A phenylalanine on a loop, flanked by a glutamate and an asparagine, was the landmark of this site on the DUF3006 domain-containing protein from Halobacillus. The nearby strands offered mostly charged side chains and one leucine. The binder was an antibody Fv, with its heavy and light chains each numbered sequentially. All structures and binding changes described here came from computer prediction, with nothing measured at the bench.

Target sequence: MRYTIDRFENGKAVLLEKGNEFNEKLIPIERMPSHAKEGDLVEPADLGHGKDYQVLEQETAERRKQAKEKLEKLKKKNKKK

Starting design: VH: QVQLQESGPGLVKPSETLSLTCTVSGFLDEKYIYHWVRQAPGKGLEWLGVISTDGNAKYNTPFTSRLTISVDTSKNQFSLKLSSVTAADTAVYYCARGRGSSFSHWGQGTLVTVSS VL: EIVLTQSPDFQSVTPKEKVTITCRASQSVELNLHWYQQKPDQSPKLLIKHASTLMSGIPSRFSGSGSGTDFTLTINSLEAEDAATYYCQQGFSSEWTFGQGTKLEIK

Computed backbone of the complex, before any changes:
């Protein structure tokens, strides 16, 4: 099961369930990887030492690359006007 | 500060369709989800349904056969249609929004009376 | 369906006293429990989100606690303007429900 980190608020990470973003889950920041940030994709993992989530690094990077490429195509299309 | 405002007819005949629109100041923010809630006179709050800005909707189970919620992002509006109304549908209707599972912003509410 | 049961349904209270309202969920909602105040002829107002987070502009005499199935709203040193109906609400698992409400009146 995958989540997007929507925001950090009051010592908690607010996670939205991917594919059902009406669902929110609150996780203490201490249980998230220290490098986790807003917009990251995460999933449950047994990392030990109170860390219960891992960042999906490759998939997060691919999503950000695709969003960047889409924006660049829109910029080119608008310039031809 | 965001404002939500309900509009629509205050009187609807039995068996007809109740239709309301909520206008949101500024824009329909994609970080929020948009709800309809009602309150029969002297009674508690009843959640009806929710819609996201991309048009994905979910309804409270008793209303799935009669209720449609829609969104028009170009007009900053979302709407409610409740078909086959009866006197039991007489209530104050609120639009609301929230980021996550709570309702942080509410309209003033509009009374809709179903007169038989 | 997750049913929220509030207690009491109604309470008449002397100003300056402490008020405790409870909300019990039929199954765990974790921290997805929120509290609203509704004064006569007004829209509900969000007081507390996620069980214990006080919303900006809400007096510090309001507090919330609990997790899972048992939740409490506390009003310390009740003021006359606190006469209202109070609702708990959950939105766990894409299902939104309200408690039946607790009406507070001031003696």
């Amino acid at each position: 099961m995958r989540y997007t980190i929507d925001r950090f608020e009051n010592g908690k990470a607010v996670l939205l369930e991917k594919g059902n973003e009406f669902n929110e889950k609150l996780i203490p920041i201490e249980r998230m990887p220290s490098h986790a940030k807003e917009g990251d994709l995460v999933e449950p993992a047994d990392l030990g030492h109170g860390k219960d989530y891992q960042v999906l690094e490759q998939e997060t990077a691919e999503r950000r690359k695709q969003a960047k490429e889409k924006l660049e195509k829109l910029k080119k299309k608008n310039k031809k006007k | 500060q965001v404002q939500l405002q309900e509009s629509g007819p205050g009187l609807v005949k039995p068996s007809e369709t109740l239709s309301l629109t909520c206008t949101v100041s500024g824009f329909l923010d994609e970080k929020y989800i948009y709800h309809w809630v009602r309150q029969a006179p002297g009674k508690g709050l009843e959640w009806l349904g929710v819609i996201s800005t991309d048009g994905n909707a979910k309804y409270n189970t008793p209303f799935t056969s009669r209720l449609t919620i829609s969104v028009d992002t170009s007009k900053n509006q979302f709407s409610l249609k409740l078909s086959s109304v009866t006197a039991a549908d007489t209530a104050v209707y609120y639009c609301a929004r929230g980021r996550g599972s709570s309702f942080s912003h509410w309209g003033q509410g509009t009374l809709v009376t179903v007169s038989s | 369906e997750i049913v929220l049961t509030q207690s009491p349904d109604f309470q008449s209270v002397t100003p300056k006293e402490k008020v405790t309202i409870t909300c019990r969920a039929s199954q765990s909602v974790e921290l997805n429990l929120h509290w609203y105040q509704q004064k006569p002829d007004q829209s509900p107002k969000l007081l507390i989100k996620h069980a214990s987070t006080l919303m900006s502009g809400i007096p510090s005499r309001f507090s919330g606690s609990g997790s899972g199935t048992d939740f409490t709203l506390t009003i310390n040193s009740l003021e006359a303007e606190d006469a209202a109906t109070y609702y708990c609400q959950q939105g766990f698992s894409s299902e939104w429900t309200f408690g039946q409400g607790t009406k507070l009146e001031i003696k």

At the start, that phenylalanine, target Phe22, lay against heavy Ile33, Val50, Ser52, Asn56 and Lys58 and light Ser94 and Trp96. Target Glu24 took hydrogen bonds from heavy Ser101 and light His50. Salt bridges joined heavy Arg99 to target Asp6, light Lys49 to target Glu9, and light Glu30 to target Lys25. Each round was built on and compared with the template, meaning the best design so far.

Round 1 changed heavy Ser52 to Ile, heavy Ser101 to His and light Ser94 to Gln. Heavy Ser52 and light Ser94 had touched target Phe22, the latter also hydrogen-bonding to target Asn20, while heavy Ser101 had bonded to target Glu24 through both backbone and side chain. The variant was a poorer predicted binder and was set aside. Its placement was too uncertain to read contacts from. Three larger side chains may have crowded the interface, but none could be blamed individually.

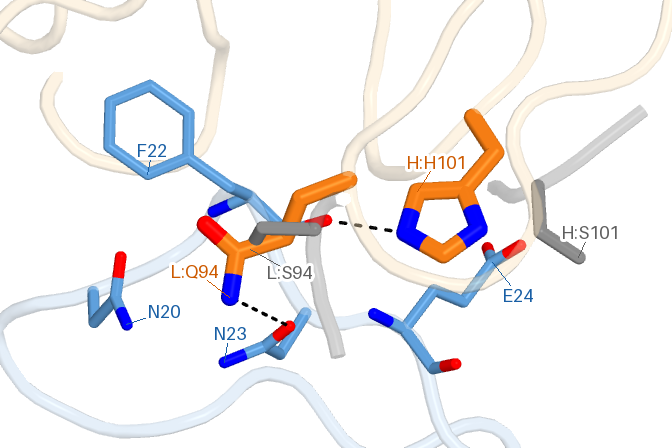
Light Ser94 to Gln and heavy Ser101 to His, with old side chains in gray, new ones in orange, and target Asn20, Phe22, Asn23 and Glu24 in blue. Each close-up shows one of several predicted models, with close polar atoms joined by dashes; the discussion ignores those that don't recur across predictions.

Round 2 made one substitution, light Asn32 to Leu, in CDR-L1, where the asparagine had hydrogen-bonded to the backbone of target Glu24. This was predicted to stabilize the complex, and the variant became the template. The leucine rested against target Glu24 and Leu26, and heavy Arg99 gained a bond to the backbone of target Asp6. Nonpolar packing beside the target's leucine apparently outweighed the lost polar contacts, which included the light Glu30 salt bridge and the bond from light Ser94 to target Asn20.

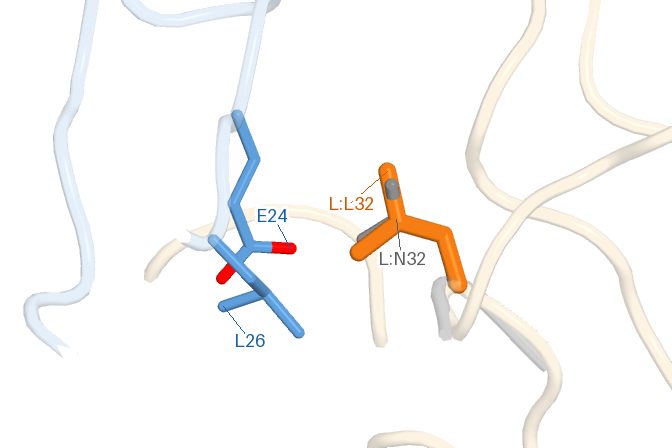
Light Asn32 to Leu beside target Glu24 and Leu26, with the old binder laid onto the new pose.

Round 3 paired heavy Val50 to Tyr with heavy Ser101 to Ile. The valine had touched target Phe22, and the serine had held target Glu24. A far poorer predicted binder resulted, and the template stood. No reliable arrangement of the complex emerged. Isoleucine has no hydroxyl to offer a glutamate, and tyrosine may have been too large for the valine's space, so either could have contributed.

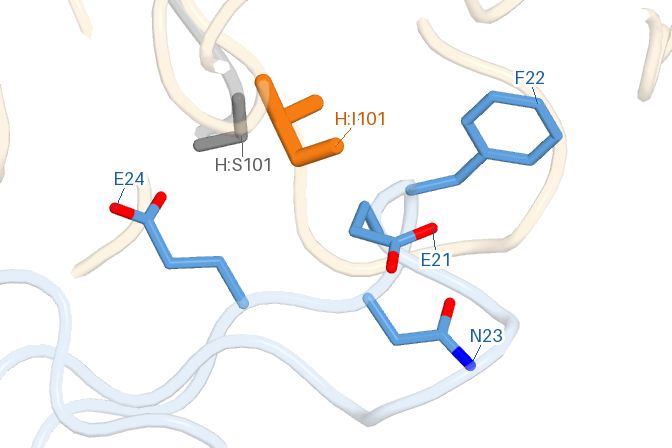
Heavy Ser101 to Ile near target Glu21 through Glu24, with the variant laid onto the earlier design's pose.

In round 4, the substitution was heavy Arg99 to Gly in CDR-H3. The arginine had engaged both the carboxylate and the backbone of target Asp6, while lying near the like charge of target Arg7. The change was predicted to destabilize the complex greatly and was dropped. Although the new contacts could not be established, losing the salt bridge was a likely cause, perhaps compounded by a more flexible loop.

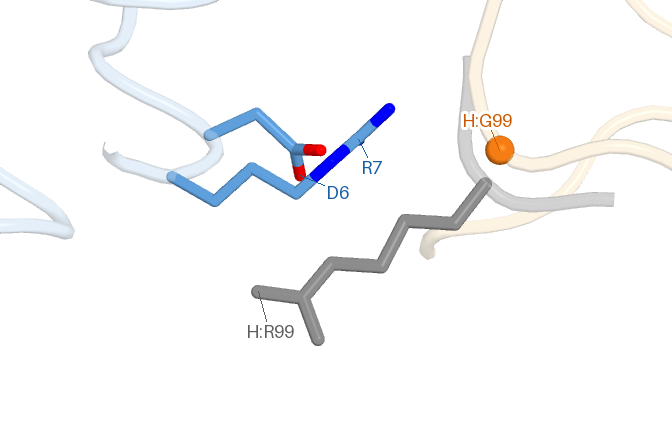
Heavy Arg99 to Gly beside target Asp6 and Arg7.

Round 5 combined heavy Phe27 to Tyr with heavy Asn56 to Val. The former residue had made no lasting target contact, and the latter had only grazed target Gly19 and Phe22. Predicted binding was essentially unchanged, so the template stayed. The valine packed against target Phe22, a reminder that closer contact need not bring a net gain.

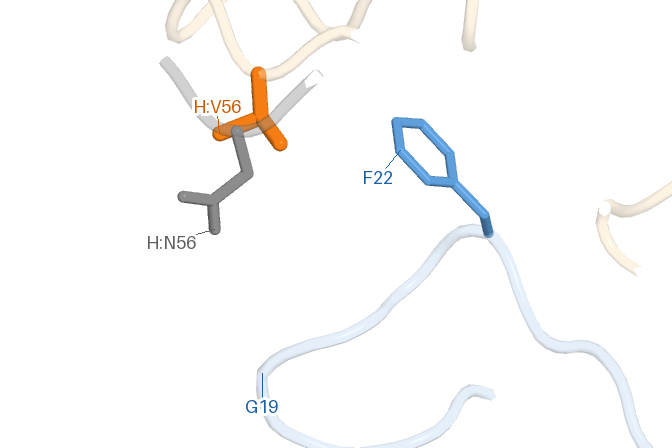
Heavy Asn56 to Val near target Gly19 and Phe22.

Round 6 tested heavy Ser101 to Lys alone, replacing the CDR-H3 serine bonded to target Glu24. The variant was a much poorer predicted binder and was discarded. It could not be placed on the target with confidence. Lysine might seem a natural partner for glutamate, but this position probably needed a short hydrogen-bond donor more than an opposite charge.

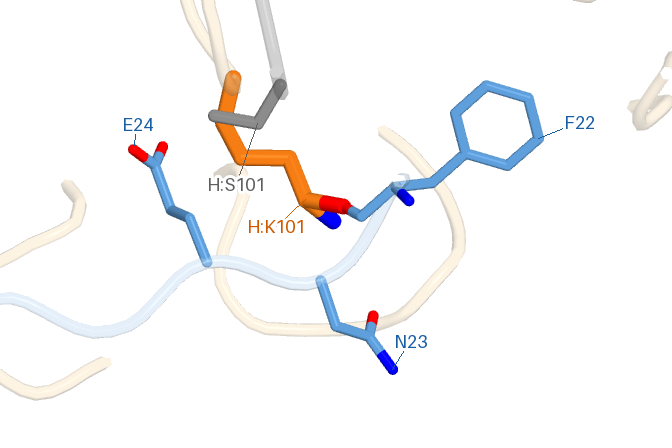
Heavy Ser101 to Lys near target Phe22, Asn23 and Glu24.

Round 7 changed light Leu32 to Phe, where the leucine had lain against target Glu24 and Leu26. This was predicted to destabilize the complex, so leucine remained. The ring reached both residues and target Lys25 as well, but heavy Ser101 lost its packing against target Glu24. The extra bulk may have disturbed that neighboring fit, despite new heavy-chain contacts with target Gly19 and Glu21.

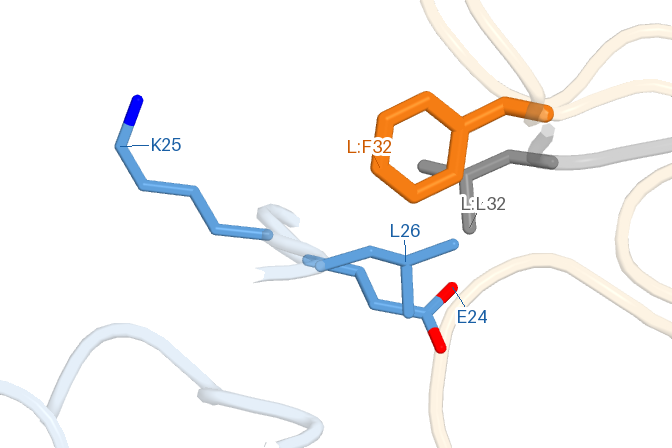
Light Leu32 to Phe beside target Glu24, Lys25 and Leu26.

Round 8 brought together heavy Gly26 to Ala, light Lys49 to Asn and light His50 to Leu. The glycine had no steady target contact, the framework lysine had paired with target Glu9, and the histidine had bonded to target Glu24 while touching Leu26. The combination made a poorer predicted binder and was not kept. Light Asn49 hydrogen-bonded to target Glu9, and light Leu50 leaned on target Glu9 and Leu26. New bonds from neighboring CDR-L2 residues apparently did not repay the loss of the salt bridge and the histidine's bond.

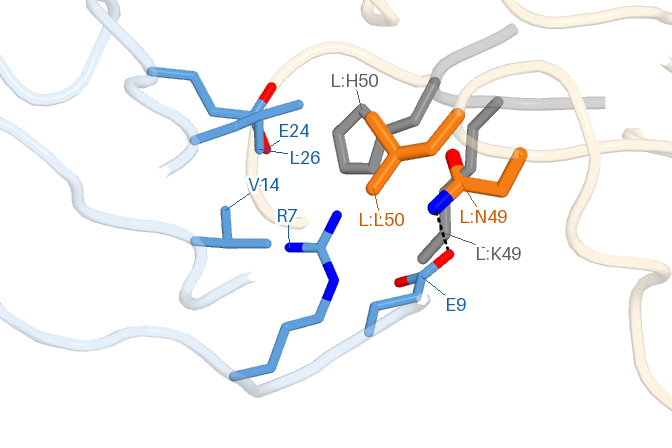
Light His50 to Leu and light Lys49 to Asn among target Arg7, Glu9, Glu24 and Leu26.

Round 9 changed heavy Asp54 to Ser, heavy Ala57 to Ile and light Thr53 to Ile. The aspartate had lacked a steady partner on the target, the alanine had brushed target Phe22, and the threonine had hydrogen-bonded to target Asn10. Together they were predicted to stabilize the complex, and all three entered the template. Light Ile53 packed against target Asn10, while the new heavy residues made only glancing contacts. Nearby, heavy Ser52 gained a bond to target Glu21, and heavy Asn56 settled against target Phe22. Removing a negative charge near that glutamate may have helped, though no substitution was isolated.

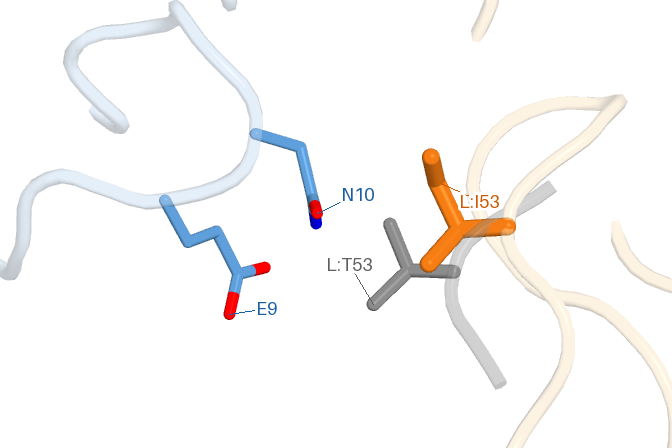
Light Thr53 to Ile beside target Glu9 and Asn10.

Round 10 tried heavy Arg99 to Tyr, replacing the side chain that bridged to target Asp6 and lay against Arg7. The variant was a far poorer predicted binder, leaving the template in place. Tyrosine touched and hydrogen-bonded to both target residues, while heavy Ser101 lost its packing on target Glu24. Neutral hydrogen bonds seemed an inadequate replacement for the charge pair.

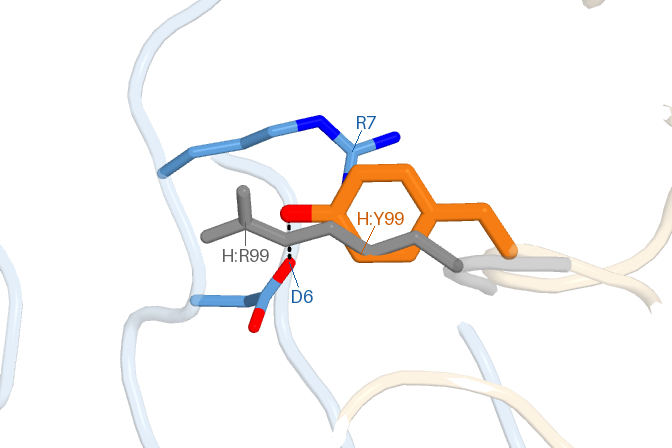
Heavy Arg99 to Tyr beside target Asp6 and Arg7.

In round 11, heavy Ser52 to His accompanied heavy Arg99 to Gln. The serine had bonded to target Glu21 and touched Phe22, and the arginine had paired with target Asp6. These substitutions were predicted to destabilize the complex and were left behind. Histidine kept the serine's packing without its hydrogen bond, and glutamine offered target Asp6 only a neutral bond. The missing charge was again a plausible cause, although the histidine may have shared responsibility.

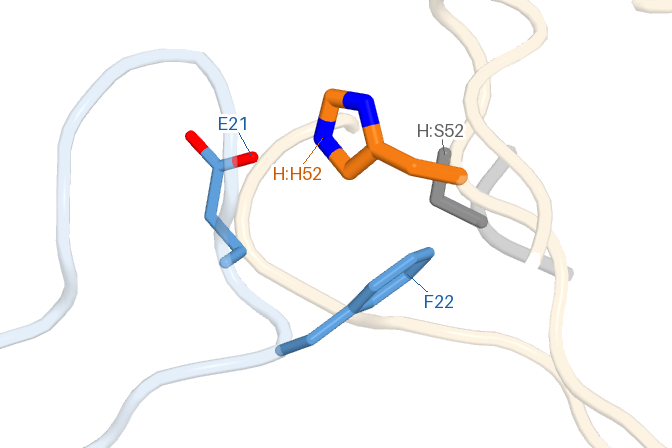
Heavy Ser52 to His beside target Glu21 and Phe22.

Round 12 altered two residues that had rested on target Phe22, taking heavy Asn56 to Val and light Trp96 to Met. The predicted stability of the complex stayed about the same, and neither was adopted. Valine maintained its contact, whereas methionine scarcely reached the ring. Gains elsewhere, such as light Ser94 meeting target Phe22, may have offset losses that included the bond from heavy Ser52 to target Glu21.

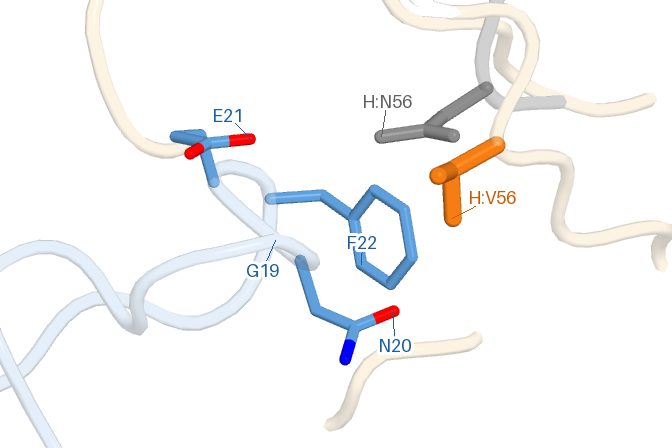
Heavy Asn56 to Val near target Gly19, Asn20, Glu21 and Phe22.

Round 13 introduced heavy Val50 to Ala, heavy Ser101 to Tyr and light His50 to Arg. The valine had contacted target Phe22, and the other two had hydrogen-bonded to target Glu24. The set was predicted to destabilize the complex severely, and the template was retained. There was no trustworthy structure to inspect, but the result resembled the earlier replacements of heavy Ser101 with larger residues.

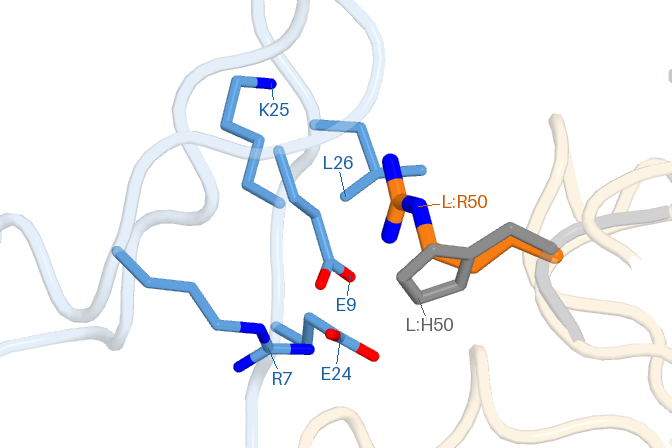
Light His50 to Arg near target Arg7, Glu9, Glu24 and Leu26, with the variant laid onto the earlier design's pose.

Round 14 changed light Leu32 to Pro and light Ser94 to Ala. The leucine had packed against target Glu24 and Leu26, while the serine had skimmed target Phe22 and Asn23. This gave a poorer predicted binder, which was not carried forward. Proline touched the same residues as leucine, alanine made a backbone hydrogen bond to target Asn23, and heavy Ser52 lost its packing against target Phe22. The contacts did not clearly explain the result, though proline may have strained CDR-L1.

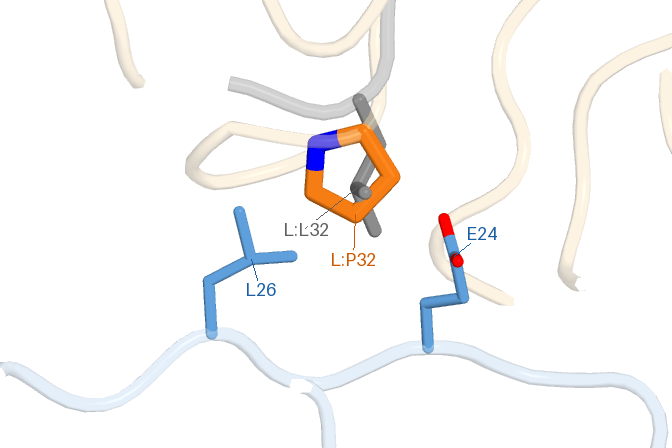
Light Leu32 to Pro beside target Glu24 and Leu26.

Round 15 combined heavy Thr53 to Val with light Trp96 to Arg. The threonine had made no steady target contact, and the CDR-L3 tryptophan had lain against target Phe22. The variant was a better predicted binder and became the template. The arginine hydrogen-bonded to the backbone of target Phe22, and light Ser94 gained a backbone bond to target Asn23. These bonds may have secured the target loop. The valine still had no steady contact, but an indirect contribution could not be excluded.

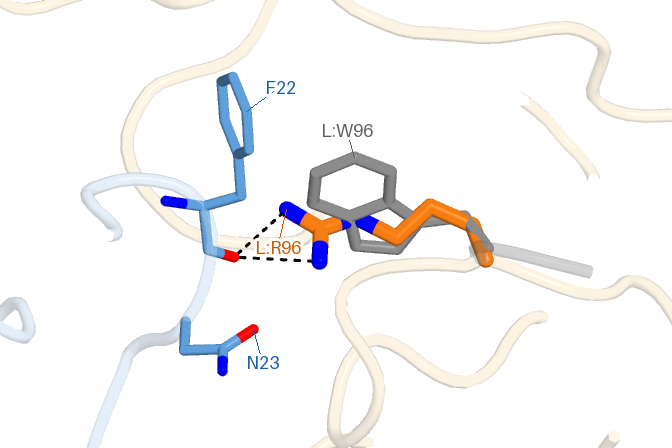
Light Trp96 to Arg beside target Phe22 and Asn23.

That variant was the best overall and a far better predicted binder than the start, although its modelled interface was only moderately confident. It carried heavy Thr53 to Val, Asp54 to Ser and Ala57 to Ile, along with light Asn32 to Leu, Thr53 to Ile and Trp96 to Arg.

Final design: VH: QVQLQESGPGLVKPSETLSLTCTVSGFLDEKYIYHWVRQAPGKGLEWLGVISVSGNIKYNTPFTSRLTISVDTSKNQFSLKLSSVTAADTAVYYCARGRGSSFSHWGQGTLVTVSS VL: EIVLTQSPDFQSVTPKEKVTITCRASQSVELLLHWYQQKPDQSPKLLIKHASILMSGIPSRFSGSGSGTDFTLTINSLEAEDAATYYCQQGFSSERTFGQGTKLEIK

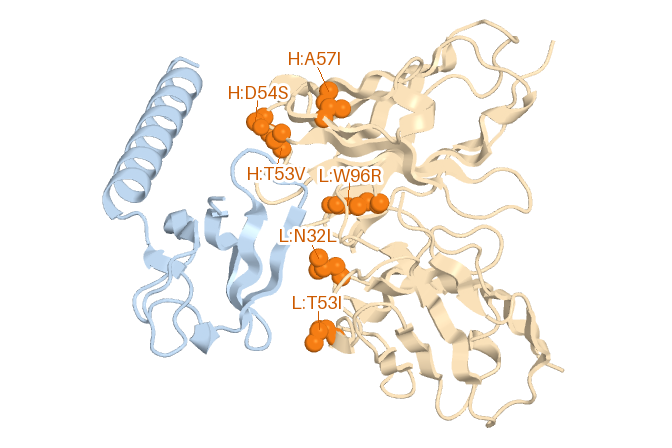
The whole final complex, with the target in pale blue, the binder in pale orange and side chains that differ from the start as orange spheres.

Against this target, the predictions favored a positive arginine at heavy 99 for target Asp6, a small hydrogen-bonding serine at heavy 101 for target Glu24, and a medium-sized nonpolar leucine at light 32 beside target Leu26. The best design also kept light His50 and Lys49 as partners for target Glu24 and Glu9, and surrounded target Phe22 with heavy Ile33, Val50, Ser52, Asn56 and Lys58. Isoleucine at light 53 and arginine at light 96 were favored too, though only in combination with other substitutions. The predictions argued against neutral residues at heavy 99, larger side chains at heavy 101 and a bulky aromatic ring at light 32, even where the replacement made new contacts.